Exploring a minibinder's interface with ParE

The target is the plasmid stabilization system protein ParE from Methylophilus rhizosphaerae: MQVIFTQGAIDDLSDLKQSLKPELWKTTKKELEDKLKFIEKNPLAQPVPLELQDINSDFRQGLTRYCRIIYEVVEDNIYIYLICNQARDLNAVFFRRMSQHKI

The starting design is a 64-residue minibinder: MSEAELSAGLFLFLEASRYFAEGSSPEEALRRALASPSARPFREEIEEFLREIGPESFLRQLRR

The site on ParE combines a hydrophobic patch (L52, I55, F59), a strand surface (I70, E72, V74, Y79, Y81, L82) and a helical stretch (N91, F94, F95, R97, M98). The binder's first helix reaches across these regions, while its third and fourth helices meet the area around ParE's M98. All structures and effects described here are model predictions, with no experimental test behind them. Each mutant is made from and compared with the reference, meaning the best design so far.

The first mutant is R18V, in the binder's first helix. The arginine forms a salt bridge with ParE's E72 and lies against V74, Y79 and Y81. Predicted binding is greatly reduced, and the model cannot place the mutant reliably. Valine probably lacks both the reach and the charge to serve this strand surface.

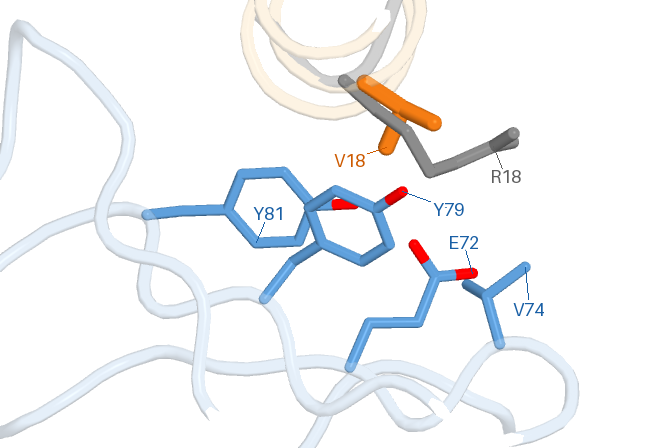
R18V laid onto the reference pose, with the old side chain gray, the new one orange and target residues E72, V74, Y79 and Y81 blue. The close-ups each come from a single predicted structure, whose polar contacts are dashed; some don't hold up in repeat predictions, and the text doesn't count them.

F42H replaces a binder loop residue that rests on ParE's I55. The predicted effect is positive, and this mutant becomes the reference. Histidine keeps that contact, while binder R60 loosens against target H101. A more polar ring may suit this loop, though the contacts do not explain the gain.

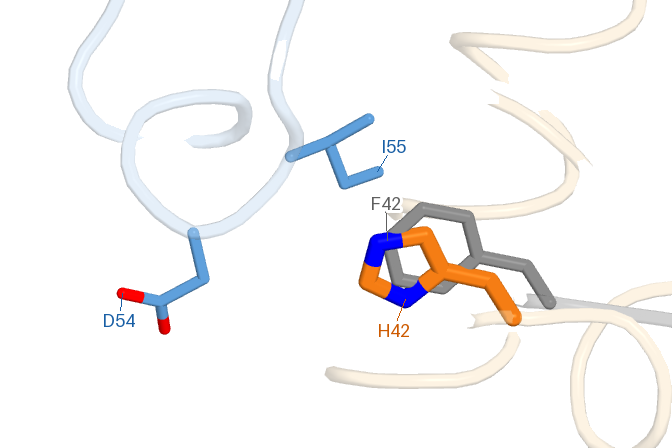
F42H beside target residues D54 and I55.

S57Q lengthens a fourth-helix serine that hydrogen-bonds to ParE's H101. Predicted binding is essentially unchanged, so the serine stays. Glutamine bonds to the target backbone at M98 and Q100, and binder Q61 also reaches the backbone of Q100. The new bonds may simply offset the lost one.

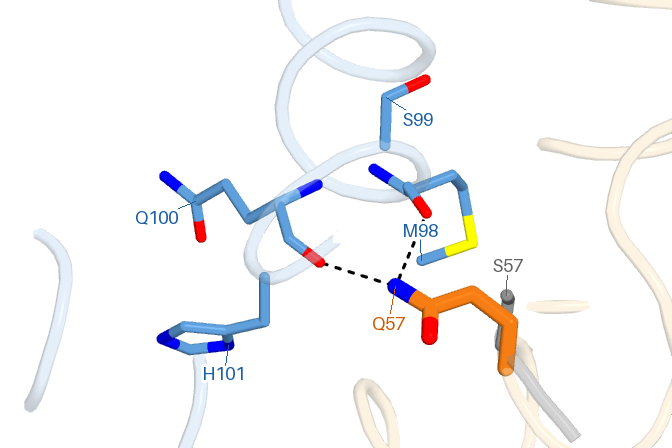
S57Q with target residues M98, S99, Q100 and H101.

R60E reverses the charge of a fourth-helix residue that only grazes ParE's H101 and K102. It is predicted to be deleterious. Glutamate keeps just a faint contact with H101, and such marginal contacts offer no clear explanation.

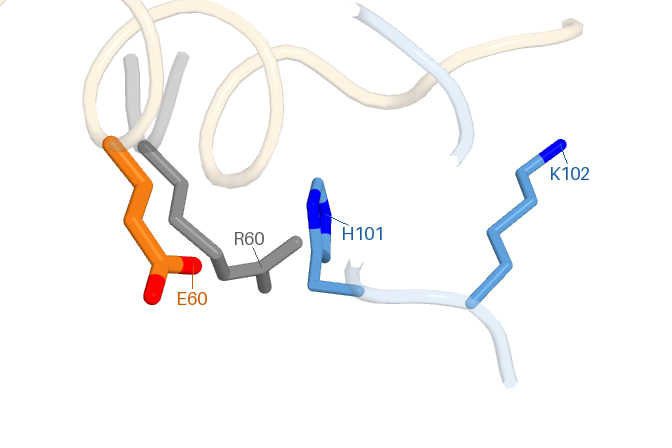
R60E near target residues H101 and K102.

F49Y adds a hydroxyl to a third-helix ring that sits against ParE's F94 and M98. By the model, this mutant is far less likely to bind, and no dependable bound arrangement emerges. The hydroxyl may be hard to accommodate among nonpolar neighbors that offer it no good partner.

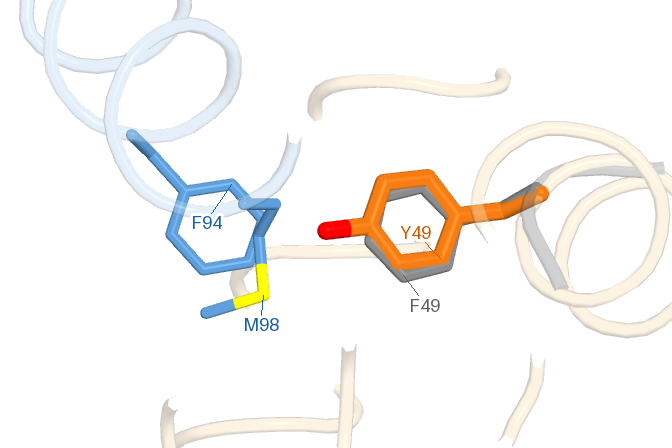
F49Y laid onto the reference pose beside target F94 and M98.

L14M changes a first-helix leucine nestled among ParE's F59, I70, Y81 and L82. Predicted binding is improved, and L14M joins F42H in the reference. Methionine keeps F59 and Y81, trading I70 and L82 for L52. Elsewhere, binder S7 meets target I55, binder S17 meets target T6, and binder R18 hydrogen-bonds to target Y81, while contacts made by binder M1, A21 and S38 fade. The flexible, unbranched chain may let the helix settle more favorably.

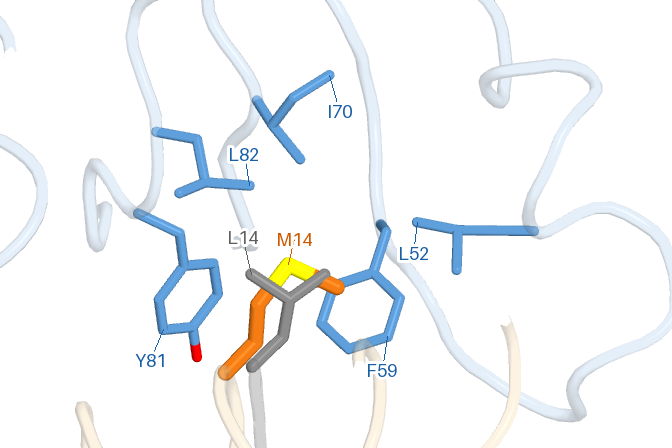
L14M among target residues L52, F59, I70, Y81 and L82.

L62D puts an acid in the fourth helix, where leucine only brushes ParE's Q7. The predicted effect is strongly negative, leaving the binder's placement uncertain. With so little target contact at stake, the cause may be internal: aspartate is a poor helix former and could disturb the binder's own packing.

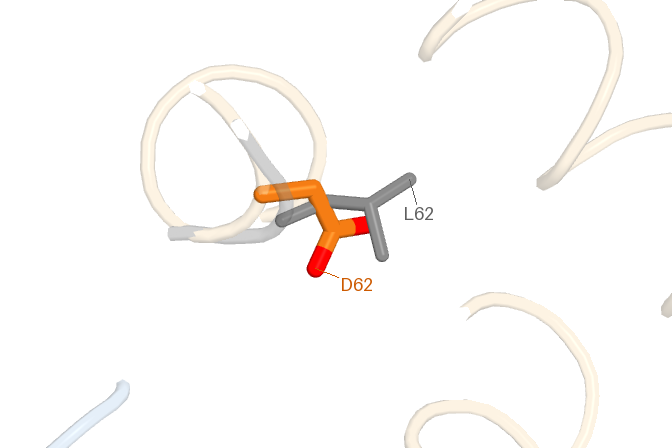
L62D laid onto the reference pose, with no target residue close enough to draw.

E15L removes a first-helix negative charge that sits close to another, ParE's E72. Predicted binding is reduced. Leucine finds no lasting target contact, although binder H42 gains a hydrogen bond to the backbone of target I55. Relieving repulsion would ordinarily be expected to help, so the contacts leave this result unexplained.

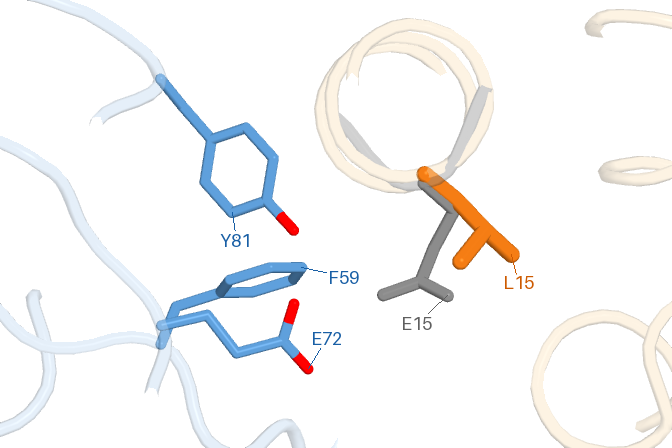
E15L near target residues F59, E72 and Y81.

S7L replaces a first-helix serine that touches ParE's I55 and hydrogen-bonds to N91 and the backbone of E51. The replacement is predicted to be highly deleterious. Leucine merely leans on N91, and binder L10 loses target L52. The likely trouble is a bulkier side chain that cannot make the serine's hydrogen bonds.

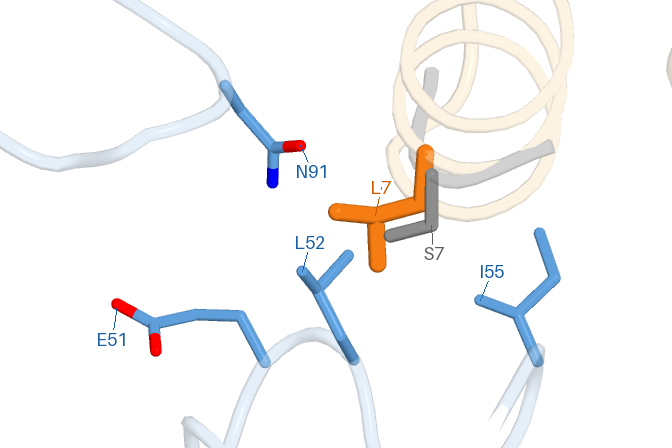
S7L with target residues E51, L52, I55 and N91.

M1K changes the binder's first residue, which now makes only glancing contact with ParE's F95. Predicted binding falls sharply, and the model finds no convincing complex. A charge may be unwelcome beside that aromatic ring, but so slight a contact hardly accounts for the size of the effect.

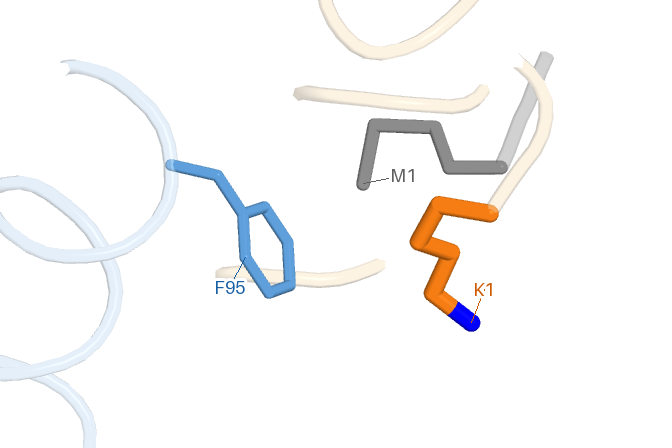
M1K beside target residue F95.

F13W enlarges a first-helix ring that presses against ParE's F94 and M98. The model makes this mutant less likely to bind. Tryptophan keeps those partners and adds target G8, L82 and R97, but binder S7 loses target I55. The larger ring may nudge the helix out of position despite touching more of the target.

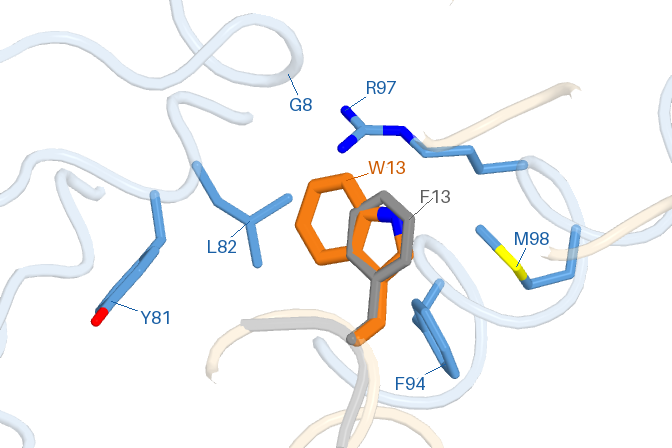
F13W among target residues G8, Y81, L82, F94, R97 and M98.

R18K keeps the positive charge where arginine pairs with ParE's E72, contacts V74, Y79 and Y81, and hydrogen-bonds to Y81. The predicted effect is large and negative. Lysine still lies against the tyrosines but loses the salt bridge, the hydrogen bond and V74, while binder I53 gains target F95. Charge alone seems insufficient without arginine's long reach and flat, hydrogen-bonding tip.

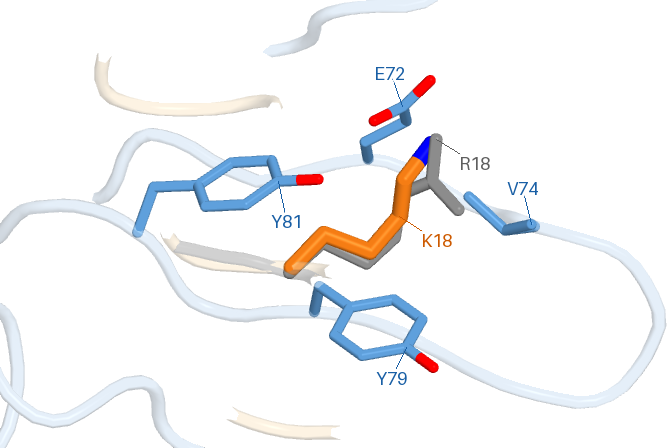
R18K with target residues E72, V74, Y79 and Y81.

M14S+H42N alters both the methionine touching ParE's L52, F59 and Y81 and the loop histidine resting on I55. Predicted binding is greatly reduced, with no trustworthy bound structure. Serine plausibly leaves a gap in the hydrophobic interface, but the effects of the two replacements cannot be separated.

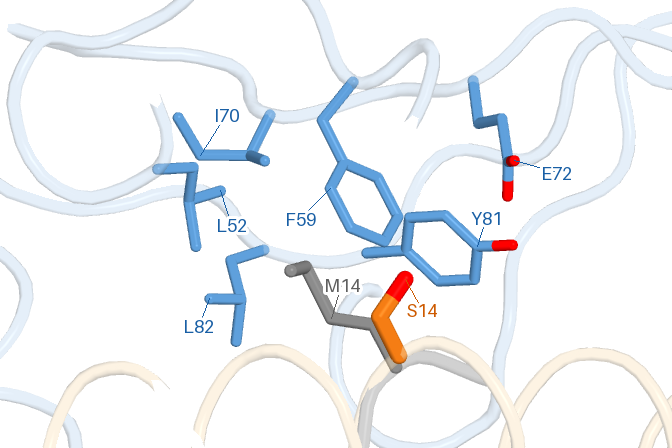
M14S from the double mutant, laid onto the reference pose among target L52, F59, I70, E72, Y81 and L82.

Q61F replaces a fourth-helix glutamine that contacts ParE's R97 and M98 and hydrogen-bonds to the R97 backbone. It is predicted to be strongly deleterious. Phenylalanine loses that bond while adding target F94 and H101, and binder R60 and R64 gain contacts with target K102 and H101, respectively. The bulky ring may force a less favorable arrangement at this end of the site.

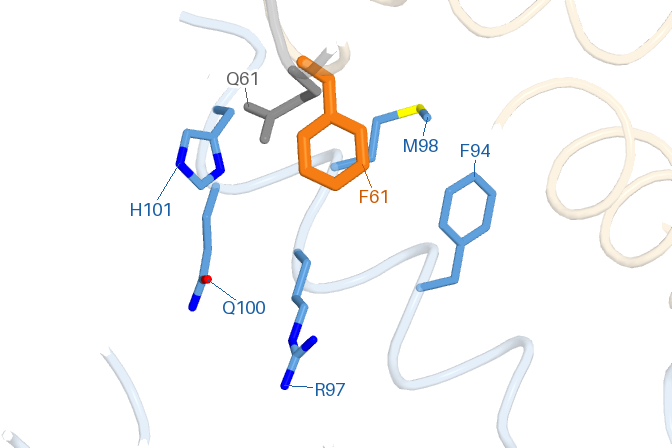
Q61F with target residues F94, R97, M98, Q100 and H101.

S57Q returns, now in the reference containing L14M, where the serine only skims ParE's M98. This time predicted binding is improved, and the replacement is carried forward. Glutamine again bonds to the target backbone at M98 and Q100, while binder Q61 loses its backbone bond to target R97. The difference may be that serine here has no hydrogen bond to give up.

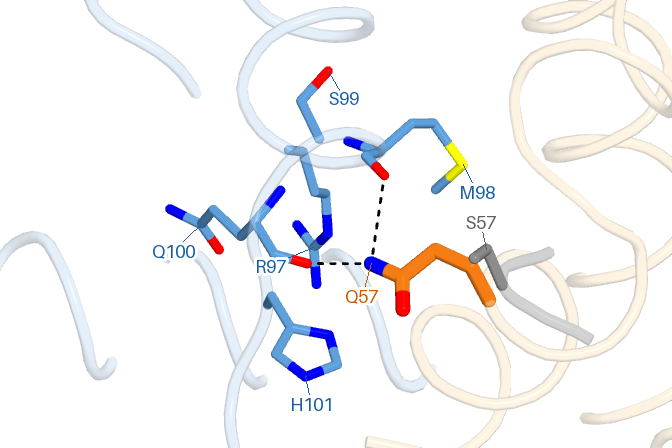
S57Q with target residues R97, M98, S99, Q100 and H101.

R18E puts a negative charge in place of the arginine that engages ParE's E72, V74, Y79 and Y81. The mutant is much less likely to bind, by the model, which cannot settle on a placement. Glutamate presumably turns attraction to E72 into repulsion, besides lacking arginine's shape.

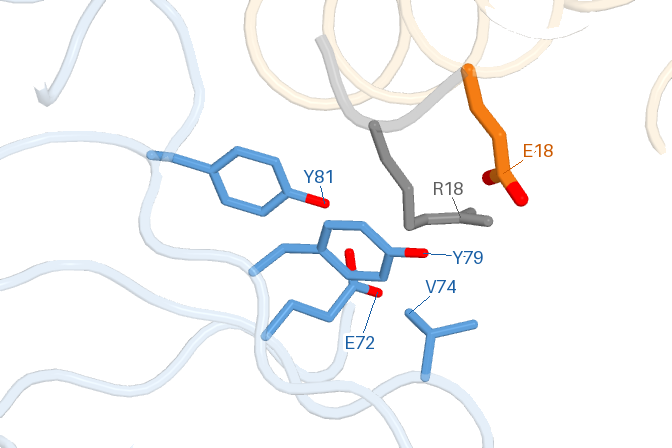
R18E laid onto the reference pose beside target E72, V74, Y79 and Y81.

F11A+F13Y changes two first-helix rings: F11 contacts ParE's I55, N56 and F59, while F13 contacts its F94 and M98. The pair is predicted to be beneficial and enters the reference. Alanine retains only F59, and tyrosine keeps F94 and M98. Binder M14 gains target I70, binder E15 is no longer close to target E72, and binder R60 loses target K102. The helix may seat better, though neither replacement can be credited alone.

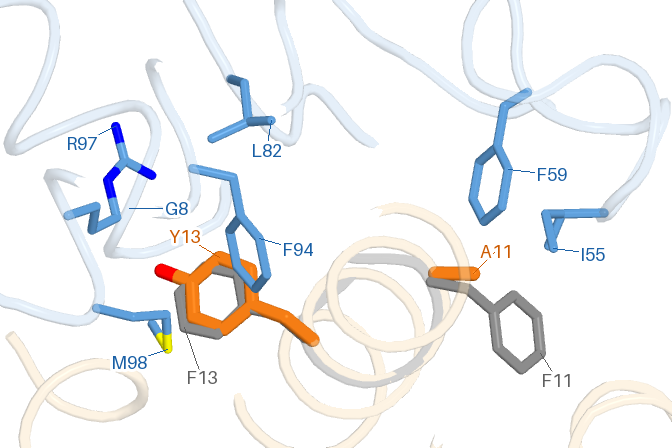
F11A+F13Y among target residues G8, I55, F59, L82, F94, R97 and M98.

S17A removes the hydroxyl from a first-helix serine touching ParE's T6. The predicted effect is neutral, and the reference keeps serine. Alanine holds on to T6 and adds target Y81, suggesting that either small side chain fits.

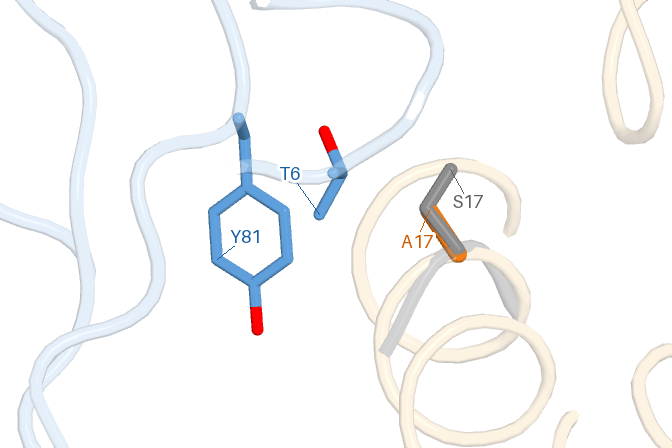
S17A beside target residues T6 and Y81.

Q61V shortens the glutamine that now simply rests against ParE's R97 and M98. Predicted binding is about the same, so the reference stands. Valine keeps those partners, and binder F58 picks up target M98. Modest packing seems to be enough here in this background.

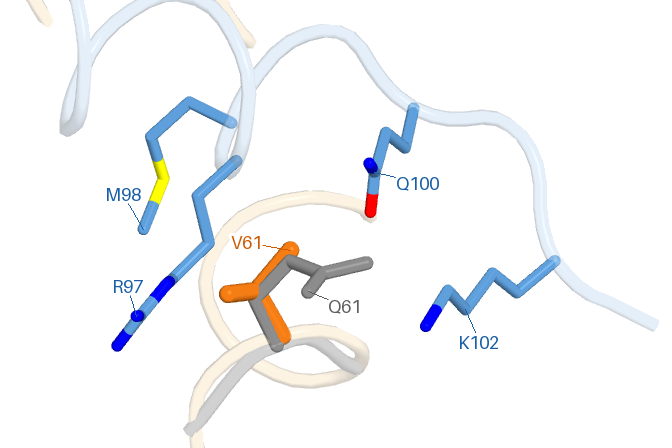
Q61V with target residues R97, M98, Q100 and K102.

The best design overall carries F11A+F13Y+L14M+F42H+S57Q. Its predicted binding is greatly improved over the start, and its interface is modelled with confidence.

Its sequence is: MSEAELSAGLALYMEASRYFAEGSSPEEALRRALASPSARPHREEIEEFLREIGPEQFLRQLRR

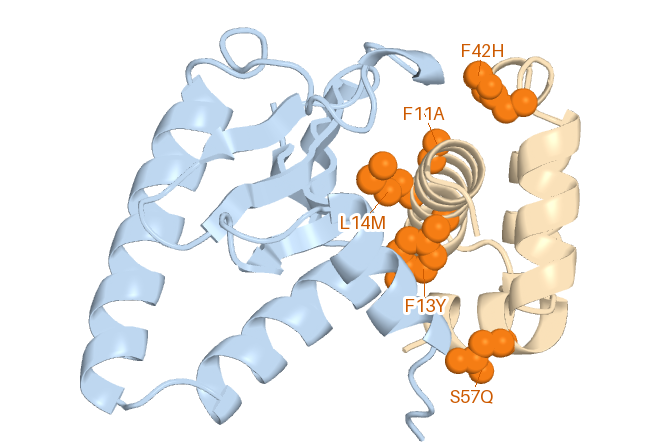
The final complex, with ParE pale blue, the binder pale orange and side chains that differ from the start shown as orange spheres.

The predictions favor a binder whose first helix carries most of the interface. They call for arginine at 18, facing ParE's E72 and neighboring tyrosines, and a small hydrogen-bonding serine at 7, facing its E51 backbone and N91. Flexible, hydrophobic methionine is preferred over leucine at 14, and alanine at 11 with tyrosine at 13 is favored as a pair. Position 17 accepts serine or alanine. Binder L6 and L10 add hydrophobic packing, and binder E3 and E22 add hydrogen bonds, though none of these is varied.

Beyond that helix, the model favors histidine at 42 against ParE's I55, phenylalanine at 49 against its F94 and M98, and, with methionine at 14, glutamine at 57 to reach the target backbone. Position 61 tolerates glutamine or valine.

The predictions argue against extra bulk at binder positions 7 and 61, tryptophan at 13, a hydroxyl on the ring at 49, and even a charge-preserving lysine at 18. They also disfavor lysine at 1, leucine at 15, glutamate at 60 and aspartate at 62, so a position with little target contact should not be assumed free to change.